# Reading a nanobody interface with ribosomal protein eS17

The target is the small ribosomal subunit protein eS17, or possibly one domain of it, from Candidatus Lokiarchaeota archaeon. The binder is a nanobody of 125 residues, numbered sequentially along the chain rather than by an antibody scheme.

Target sequence: MCGKVRTETIKKYANKIYETFSDKFNLDFENNKKVLKDYTIYNSKHFRNRIAGYITRILKTKMMQEKIDNQDTS

Starting nanobody: QVQLVESGGGSVQAGGSLRLSCAASGKTDSINAMGWFRQAPGKEREGVAALSTRGDITYYADSVKGRFTVSLDNAKNTVYLQMNSLKPEDTALYYCAAGPIFIKHQLSASNFDYWGQGTQVTVSA

Folding the sequences together gives this model.
Amino acid sequence: MCGKVRTETIKKYANKIYETFSDKFNLDFENNKKVLKDYTIYNSKHFRNRIAGYITRILKTKMMQEKIDNQDTS
Amino acid sequence: QVQLVESGGGSVQAGGSLRLSCAASGKTDSINAMGWFRQAPGKEREGVAALSTRGDITYYADSVKGRFTVSLDNAKNTVYLQMNSLKPEDTALYYCAAGPIFIKHQLSASNFDYWGQGTQVTVSA
């Protein structure tokens, strides 16, 4: 059965959009929603918000890993 | 699911014109981008043109700007590619593609979820 909201679809497009415009995204969810609005066209604010949320999560995870890596340097 | 069926391909001499059509059916209300890609023998598939199904925004590869025009009939869920001033280099299998998001300023095959089977365009010198 197709038609369910798919986390896989959100992840796929979020990763692709992030790879394309990575220098425009940051840790601010509201900024990331604006970037998506400026660079993409779709019919659902909910879909945009989910993509923006996933991109923000990617960045937070990257920042957490960088913080961990830096703590290993004495 | 979305099904895409291309038509309008064929053989023409250089300088000629062809108009490709791509009809979309199925759950098309989730589609916000449609476009055309092409693949010549021994080459990678490349983007030709795309448009947003909700706004009047189009994007073209540099190699076809000024010669090709993409347009949409929303009532029929059909996208067209008008190809003018055709060159032998335009010879390829042309694919229709559709996806849930139009991403501005690029033509990447990975942005599209649904694909047709392709229609052959052959341009003789």

Every structure here is a model, and every statement about binding is a prediction computed from one, not a measurement.

The starting design leans mainly on its CDR3 loop. Binder residues P100, I101 and I103 cover a hydrophobic patch that includes the target's Y13, I17, F21 and F47, while F102 and K104 pair their backbones with those of the target's I41 and Y39. Farther along CDR3, polar residues meet the target's helical K12, Y13, K16 and T20. CDR1 and CDR2 sit beside the target loop from I41 to N43.

Each step edits the reference, the best design so far, and is compared with it. All edited residues belong to the binder.

## Step 1: S110→A and D113→Y

Q: In CDR3, S110 hydrogen-bonds to the target's K16, while D113 forms a salt bridge with K12 and a hydrogen bond with Y13. What happens with S110→A and D113→Y together?

A: Predicted affinity falls, and the reference stays. The variant has no reliable pose to inspect. Losing a hydroxyl and a negative charge beside the target's lysines is a plausible cause, but neither edit can be singled out.

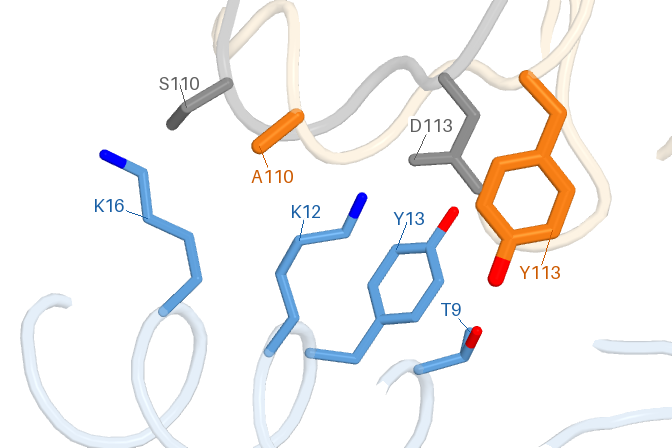
S110→A and D113→Y near the target's K12, Y13 and K16, with old side chains in gray, new ones in orange and target residues in blue. Each close-up shows one of several predicted models, with close polar atoms joined by dashes; the text counts only contacts that most of the models share.

## Step 2: I103→F

Q: I103 in CDR3 rests against the target's I17 and F21. What does the larger, aromatic side chain of I103→F do?

A: Predicted affinity is about the same, so I103 remains. The patch may tolerate another hydrophobic shape, though the placement is too uncertain to show how the ring fits.

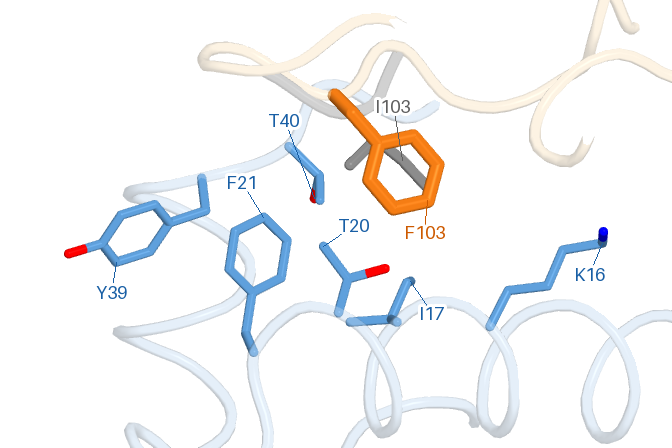
I103→F with the target's I17, T20, F21 and Y39.

## Step 3: F102→W and I103→T

Q: F102 lies against the target's I41 and pairs with its backbone, and I103 meets I17 and F21. How do F102→W and I103→T fare?

A: The pair is expected to hurt and is dropped. No dependable pose emerges. Threonine may be too small and polar for the patch, or tryptophan too bulky beside I41.

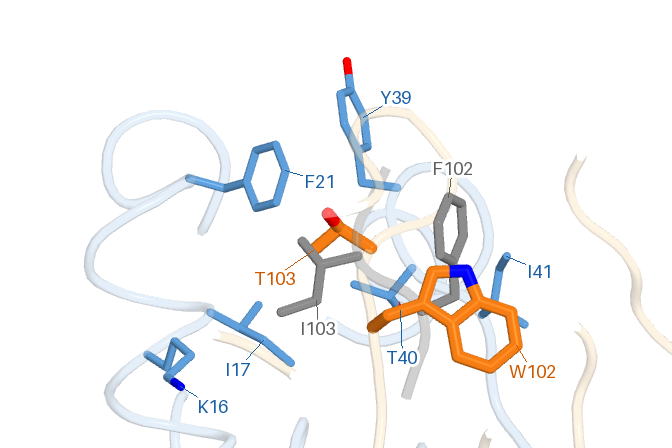
F102→W and I103→T with the target's I17, F21 and I41.

## Step 4: P100→M

Q: The ring of P100 in CDR3 touches the target's Y13. What follows from P100→M?

A: There is a predicted gain, and this becomes the reference. M100 contacts the target's T9 as well as Y13, and its backbone hydrogen-bonds to Y13. Methionine reaches farther and has the backbone NH that proline lacks, either of which could contribute. Elsewhere, binder Q106 settles against the target's T20, while D29 and N32 lose contacts with N43, and S52 with I41.

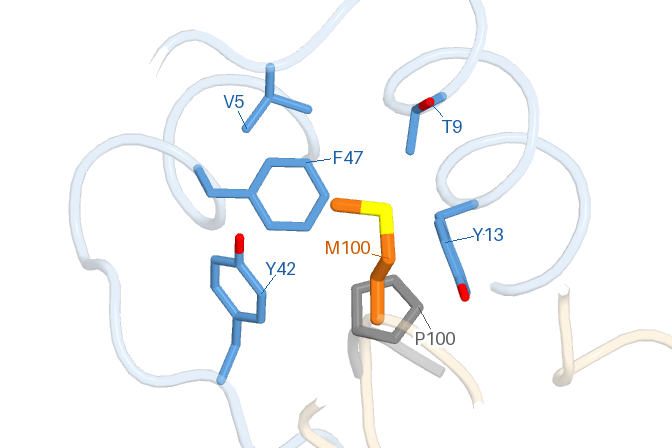
P100→M with the target's V5, T9 and Y13.

## Step 5: D113→T

Q: D113 pairs with the target's K12 and both touches and hydrogen-bonds to Y13. What is the effect of the neutral D113→T?

A: Predicted affinity is lower, and D113 stays. The model cannot place this variant with confidence, but threonine cannot form a salt bridge. That suggests the charge matters, and may also explain part of step 1.

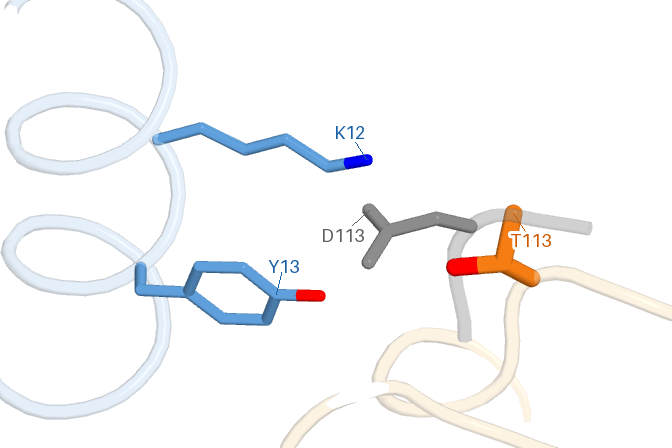
D113→T with the target's K12 and Y13.

## Step 6: N32→I and N111→T

Q: N32 in CDR1 lies against the target's Y42, and N111 in CDR3 only grazes Y13 and K16. What comes of N32→I with N111→T?

A: Predicted affinity rises sharply, and both edits enter the reference. I32 spans the target's I41, Y42 and N43, while T111 sits against Y13 and K16. Binder R54 gains a hydrogen bond to N43, and S108 a contact with K16. Branched, less polar side chains probably fit these surfaces more snugly than asparagine, though the credit cannot be divided.

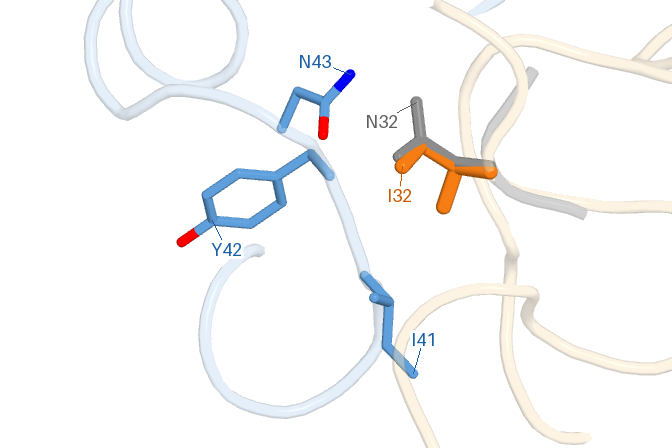
N32→I with the target's I41, Y42 and N43.

## Step 7: S30→D and F112→I

Q: S30 in CDR1 brushes the target's N43, and F112 in CDR3 brushes K12. How does the design respond to S30→D and F112→I?

A: The result is a predicted loss, so neither is kept. D30 only skims the target's N43 and S44, while the backbone of I112 hydrogen-bonds to K12. Binder K104 and S110 gain contacts, but R54 loses its bond to N43, F102 its packing with I41, and H105 its packing with Y39. Those losses may outweigh the gains, and either edit could be responsible.

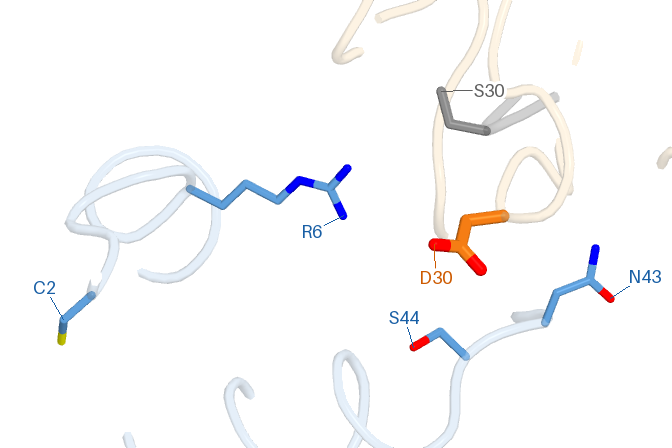
S30→D with the target's C2, R6, N43 and S44.

## Step 8: I101→T and S110→E

Q: I101 in CDR3 nestles among the target's Y13, T40 and F47, while S110 now has only faint contact with K12 and K16. What do I101→T and S110→E bring?

A: Predicted affinity falls steeply, and the reference stands. T101 touches the target's Y13 and Y42 and hydrogen-bonds to the I41 backbone, but leaves T40 and F47. E110 lands near the target's E19, a like charge. Poorer hydrophobic packing and repulsion may both contribute, despite a new backbone hydrogen bond from binder T111 to Y13.

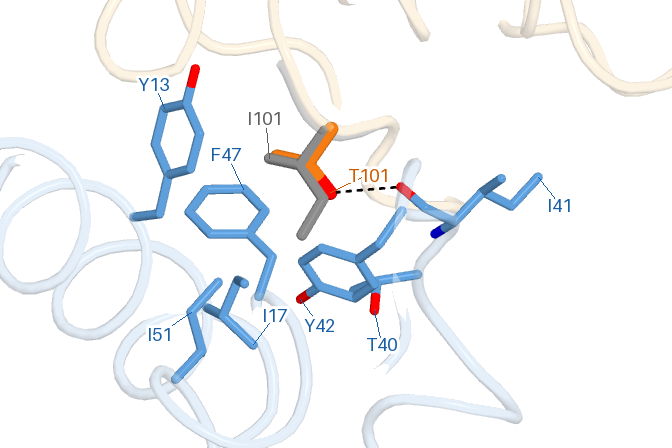
I101→T with the target's Y13, T40, I41, Y42 and F47.

## Step 9: D29→V and S30→T

Q: D29 and S30 in CDR1 both lie at the fringe of the target's N43. What difference do D29→V and S30→T make?

A: Predicted affinity holds level, and the edits are set aside. V29 still just grazes N43, and T30 has no consistent contact. Both probably sit too far out for added hydrophobic surface to count.

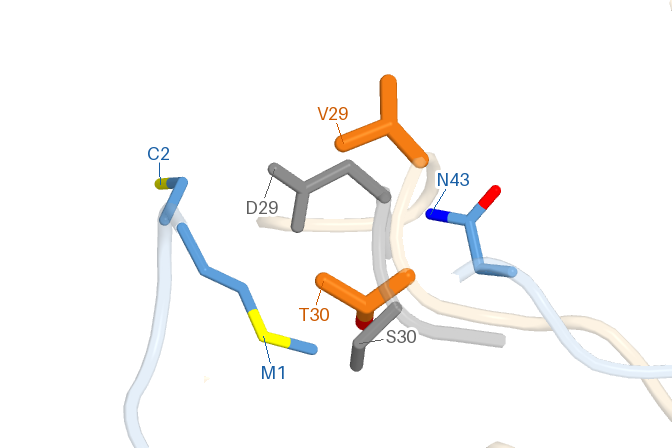
D29→V and S30→T with the target's M1, C2 and N43.

## Step 10: K104→R

Q: K104 in CDR3 hydrogen-bonds to the backbone of the target's D38, lies along Y39 and pairs with its backbone. How does K104→R compare?

A: There is no clear predicted gain or loss, so K104 stays. Arginine makes the same contacts, which suggests that either long, basic side chain serves.

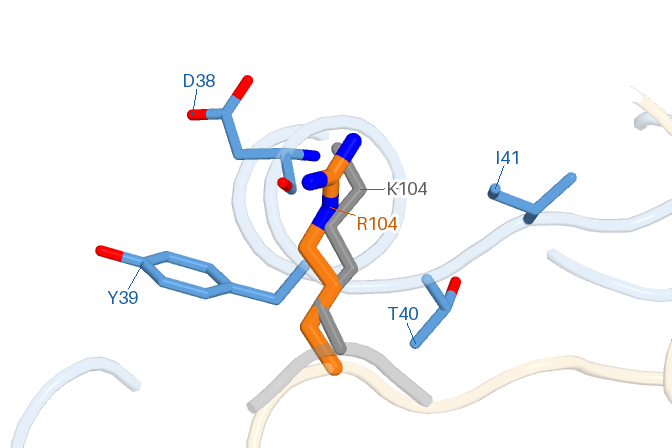
K104→R with the target's D38 and Y39.

## Step 11: F112→Y

Q: F112 makes only glancing contact with the target's K12. What does the added hydroxyl of F112→Y do?

A: It is expected neither to help nor to hurt, and is not kept. Y112 has no lasting contact with the target, so the hydroxyl apparently finds no partner there.

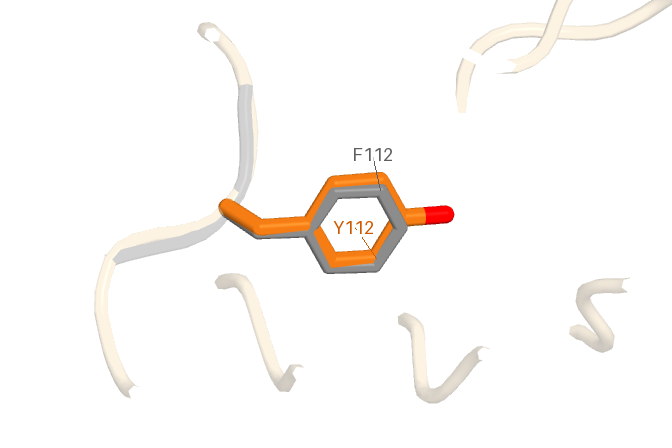
F112→Y, with no target residue close enough to be drawn.

## Step 12: R54→H

Q: R54 in CDR2 leans on the target's I41 and hydrogen-bonds to N43. What happens with the shorter R54→H?

A: Predicted affinity is essentially unchanged, and R54 remains. Histidine keeps the I41 contact without the hydrogen bond. That bond therefore seems dispensable, making its loss a weak explanation for step 7.

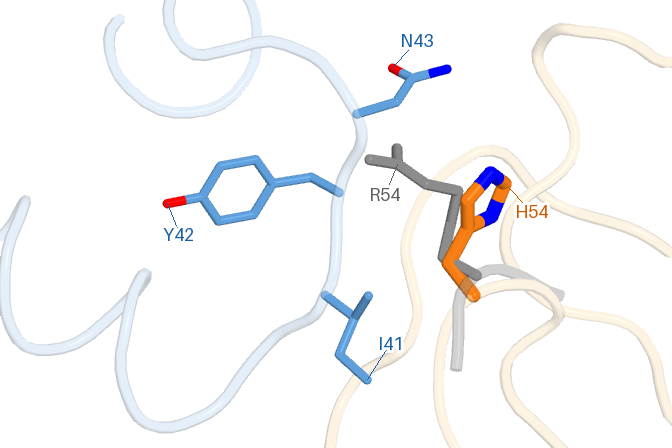
R54→H with the target's I41, Y42 and N43.

## Step 13: S30→T

Q: S30 is only just within reach of the target's N43. How does S30→T fare alone?

A: Predicted affinity stays about level, and the reference keeps serine. As in step 9, threonine finds no stable contact, consistent with a position on the rim.

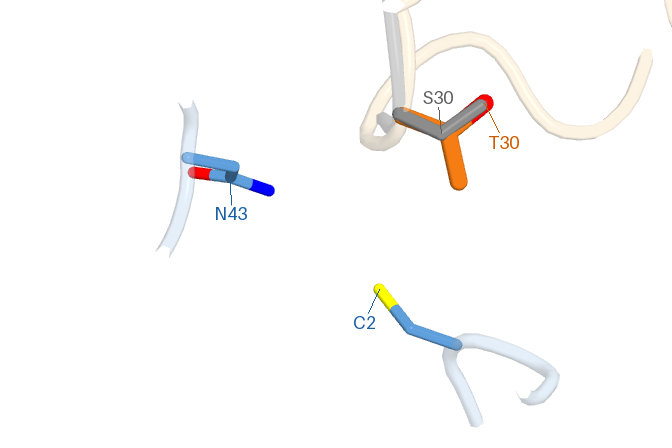
S30→T with the target's C2 and N43.

## Step 14: D29→P

Q: D29 lightly touches the target's N43. What follows when D29→P removes the charge and constrains the backbone?

A: Predicted affinity hardly moves, so D29 stays. Proline makes the same faint contact. Together with step 9, this suggests that the position has little need of a charge.

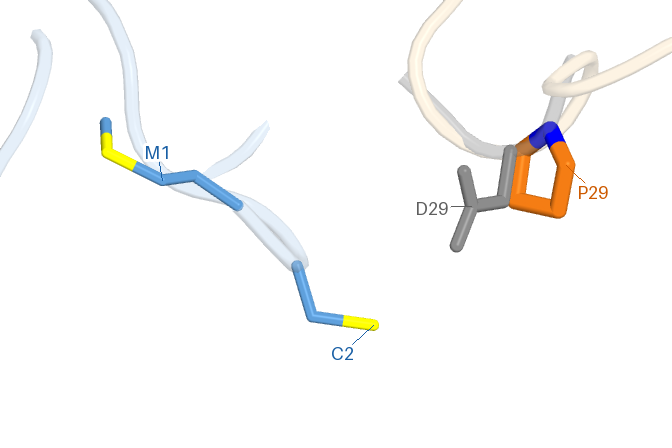
D29→P with the target's M1 and C2.

## Step 15: G99→K

Q: G99 in CDR3 has slight contact with the target's Y13. What is the effect of introducing a side chain with G99→K?

A: A large predicted loss follows, and glycine is retained. The variant yields no trustworthy pose, so the cause is uncertain. Lysine may crowd the space near Y13, or the loop may need a backbone shape that glycine adopts more easily.

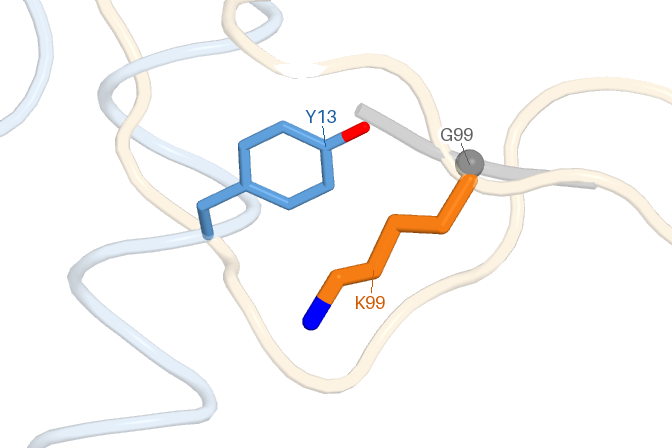
G99→K near the target's Y13, with the variant laid onto the earlier design's pose.

## Step 16: D113→E

Q: D113 holds a salt bridge to the target's K12 and a hydrogen bond to Y13. What does lengthening it with D113→E do?

A: Predicted affinity is higher, and E113 joins the reference. It keeps the K12 salt bridge and reaches the target's T9, giving up the hydrogen bond to Y13. Set beside the tyrosine and threonine variants, this points to negative charge as the key feature, with the extra length perhaps easing the pairing.

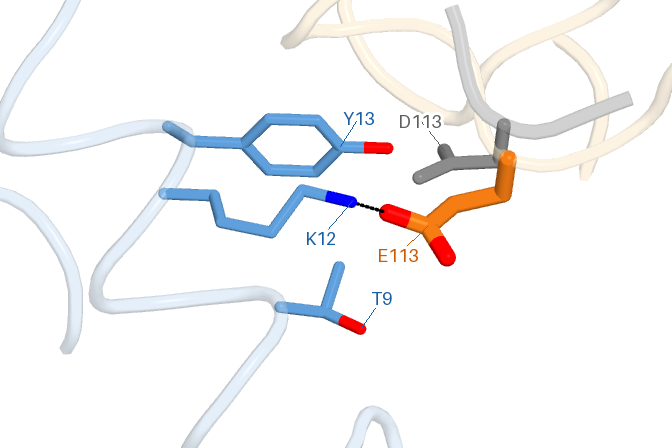
D113→E with the target's T9, K12 and Y13.

## Step 17: I57→V

Q: I57 in CDR2 sits against the target's I41. What comes of trimming it with I57→V?

A: Predicted affinity is much the same, and I57 stays. Valine still reaches I41, so the smaller side chain seems sufficient. Binder E113 loses its T9 contact, hinting that this contact is not the main source of the gain in step 16.

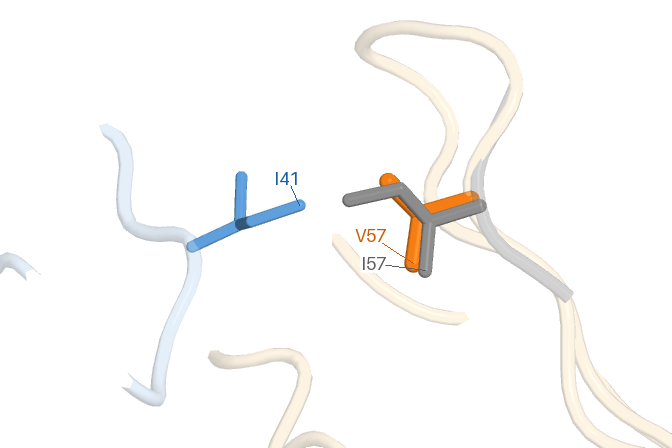
I57→V with the target's I41.

## The resulting design

The best design comes from step 16 and carries N32→I, P100→M, N111→T and D113→E. Its predicted affinity is far higher than that of the starting design, and its interface is modelled with moderate confidence.

Final nanobody: QVQLVESGGGSVQAGGSLRLSCAASGKTDSIIAMGWFRQAPGKEREGVAALSTRGDITYYADSVKGRFTVSLDNAKNTVYLQMNSLKPEDTALYYCAAGMIFIKHQLSASTFEYWGQGTQVTVSA

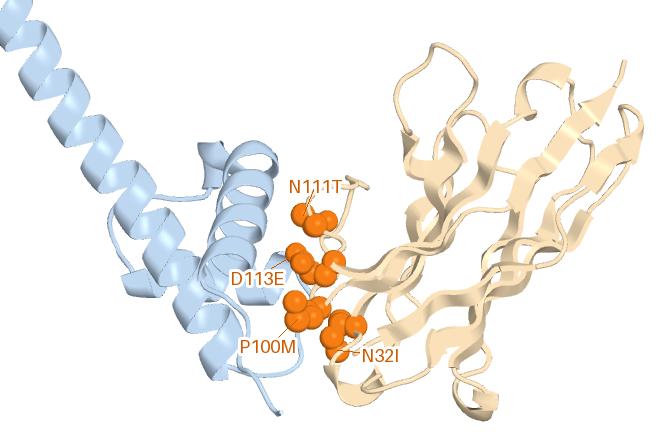
The whole final complex, with the target in pale blue, the binder in pale orange and the side chains that differ from the start as orange spheres.

## What this target wants

The predictions favor a hydrophobic CDR3 core: binder M100 against the target's V5 and Y13, I101 against Y13, T40 and F47, and I103 against I17, F21 and T40. Beside it, binder F102 and K104 pair with the target's backbone at I41 and Y39, and arginine serves about as well at 104.

Around that core, they favor an acid at binder position 113, preferably glutamate, facing the target's K12. They also favor I32 on the target's I41 to N43 loop together with T111 against Y13 and K16. Binder positions 29, 30, 54, 57 and 112 accept some substitutions with no predicted gain.

The predictions argue against lysine in place of G99 and against removing the charge at 113. With less certainty, because the edits come in pairs, they also disfavor threonine at 101 or 103, tryptophan at 102, an acid at 110 near the target's E19, and D30 combined with I112.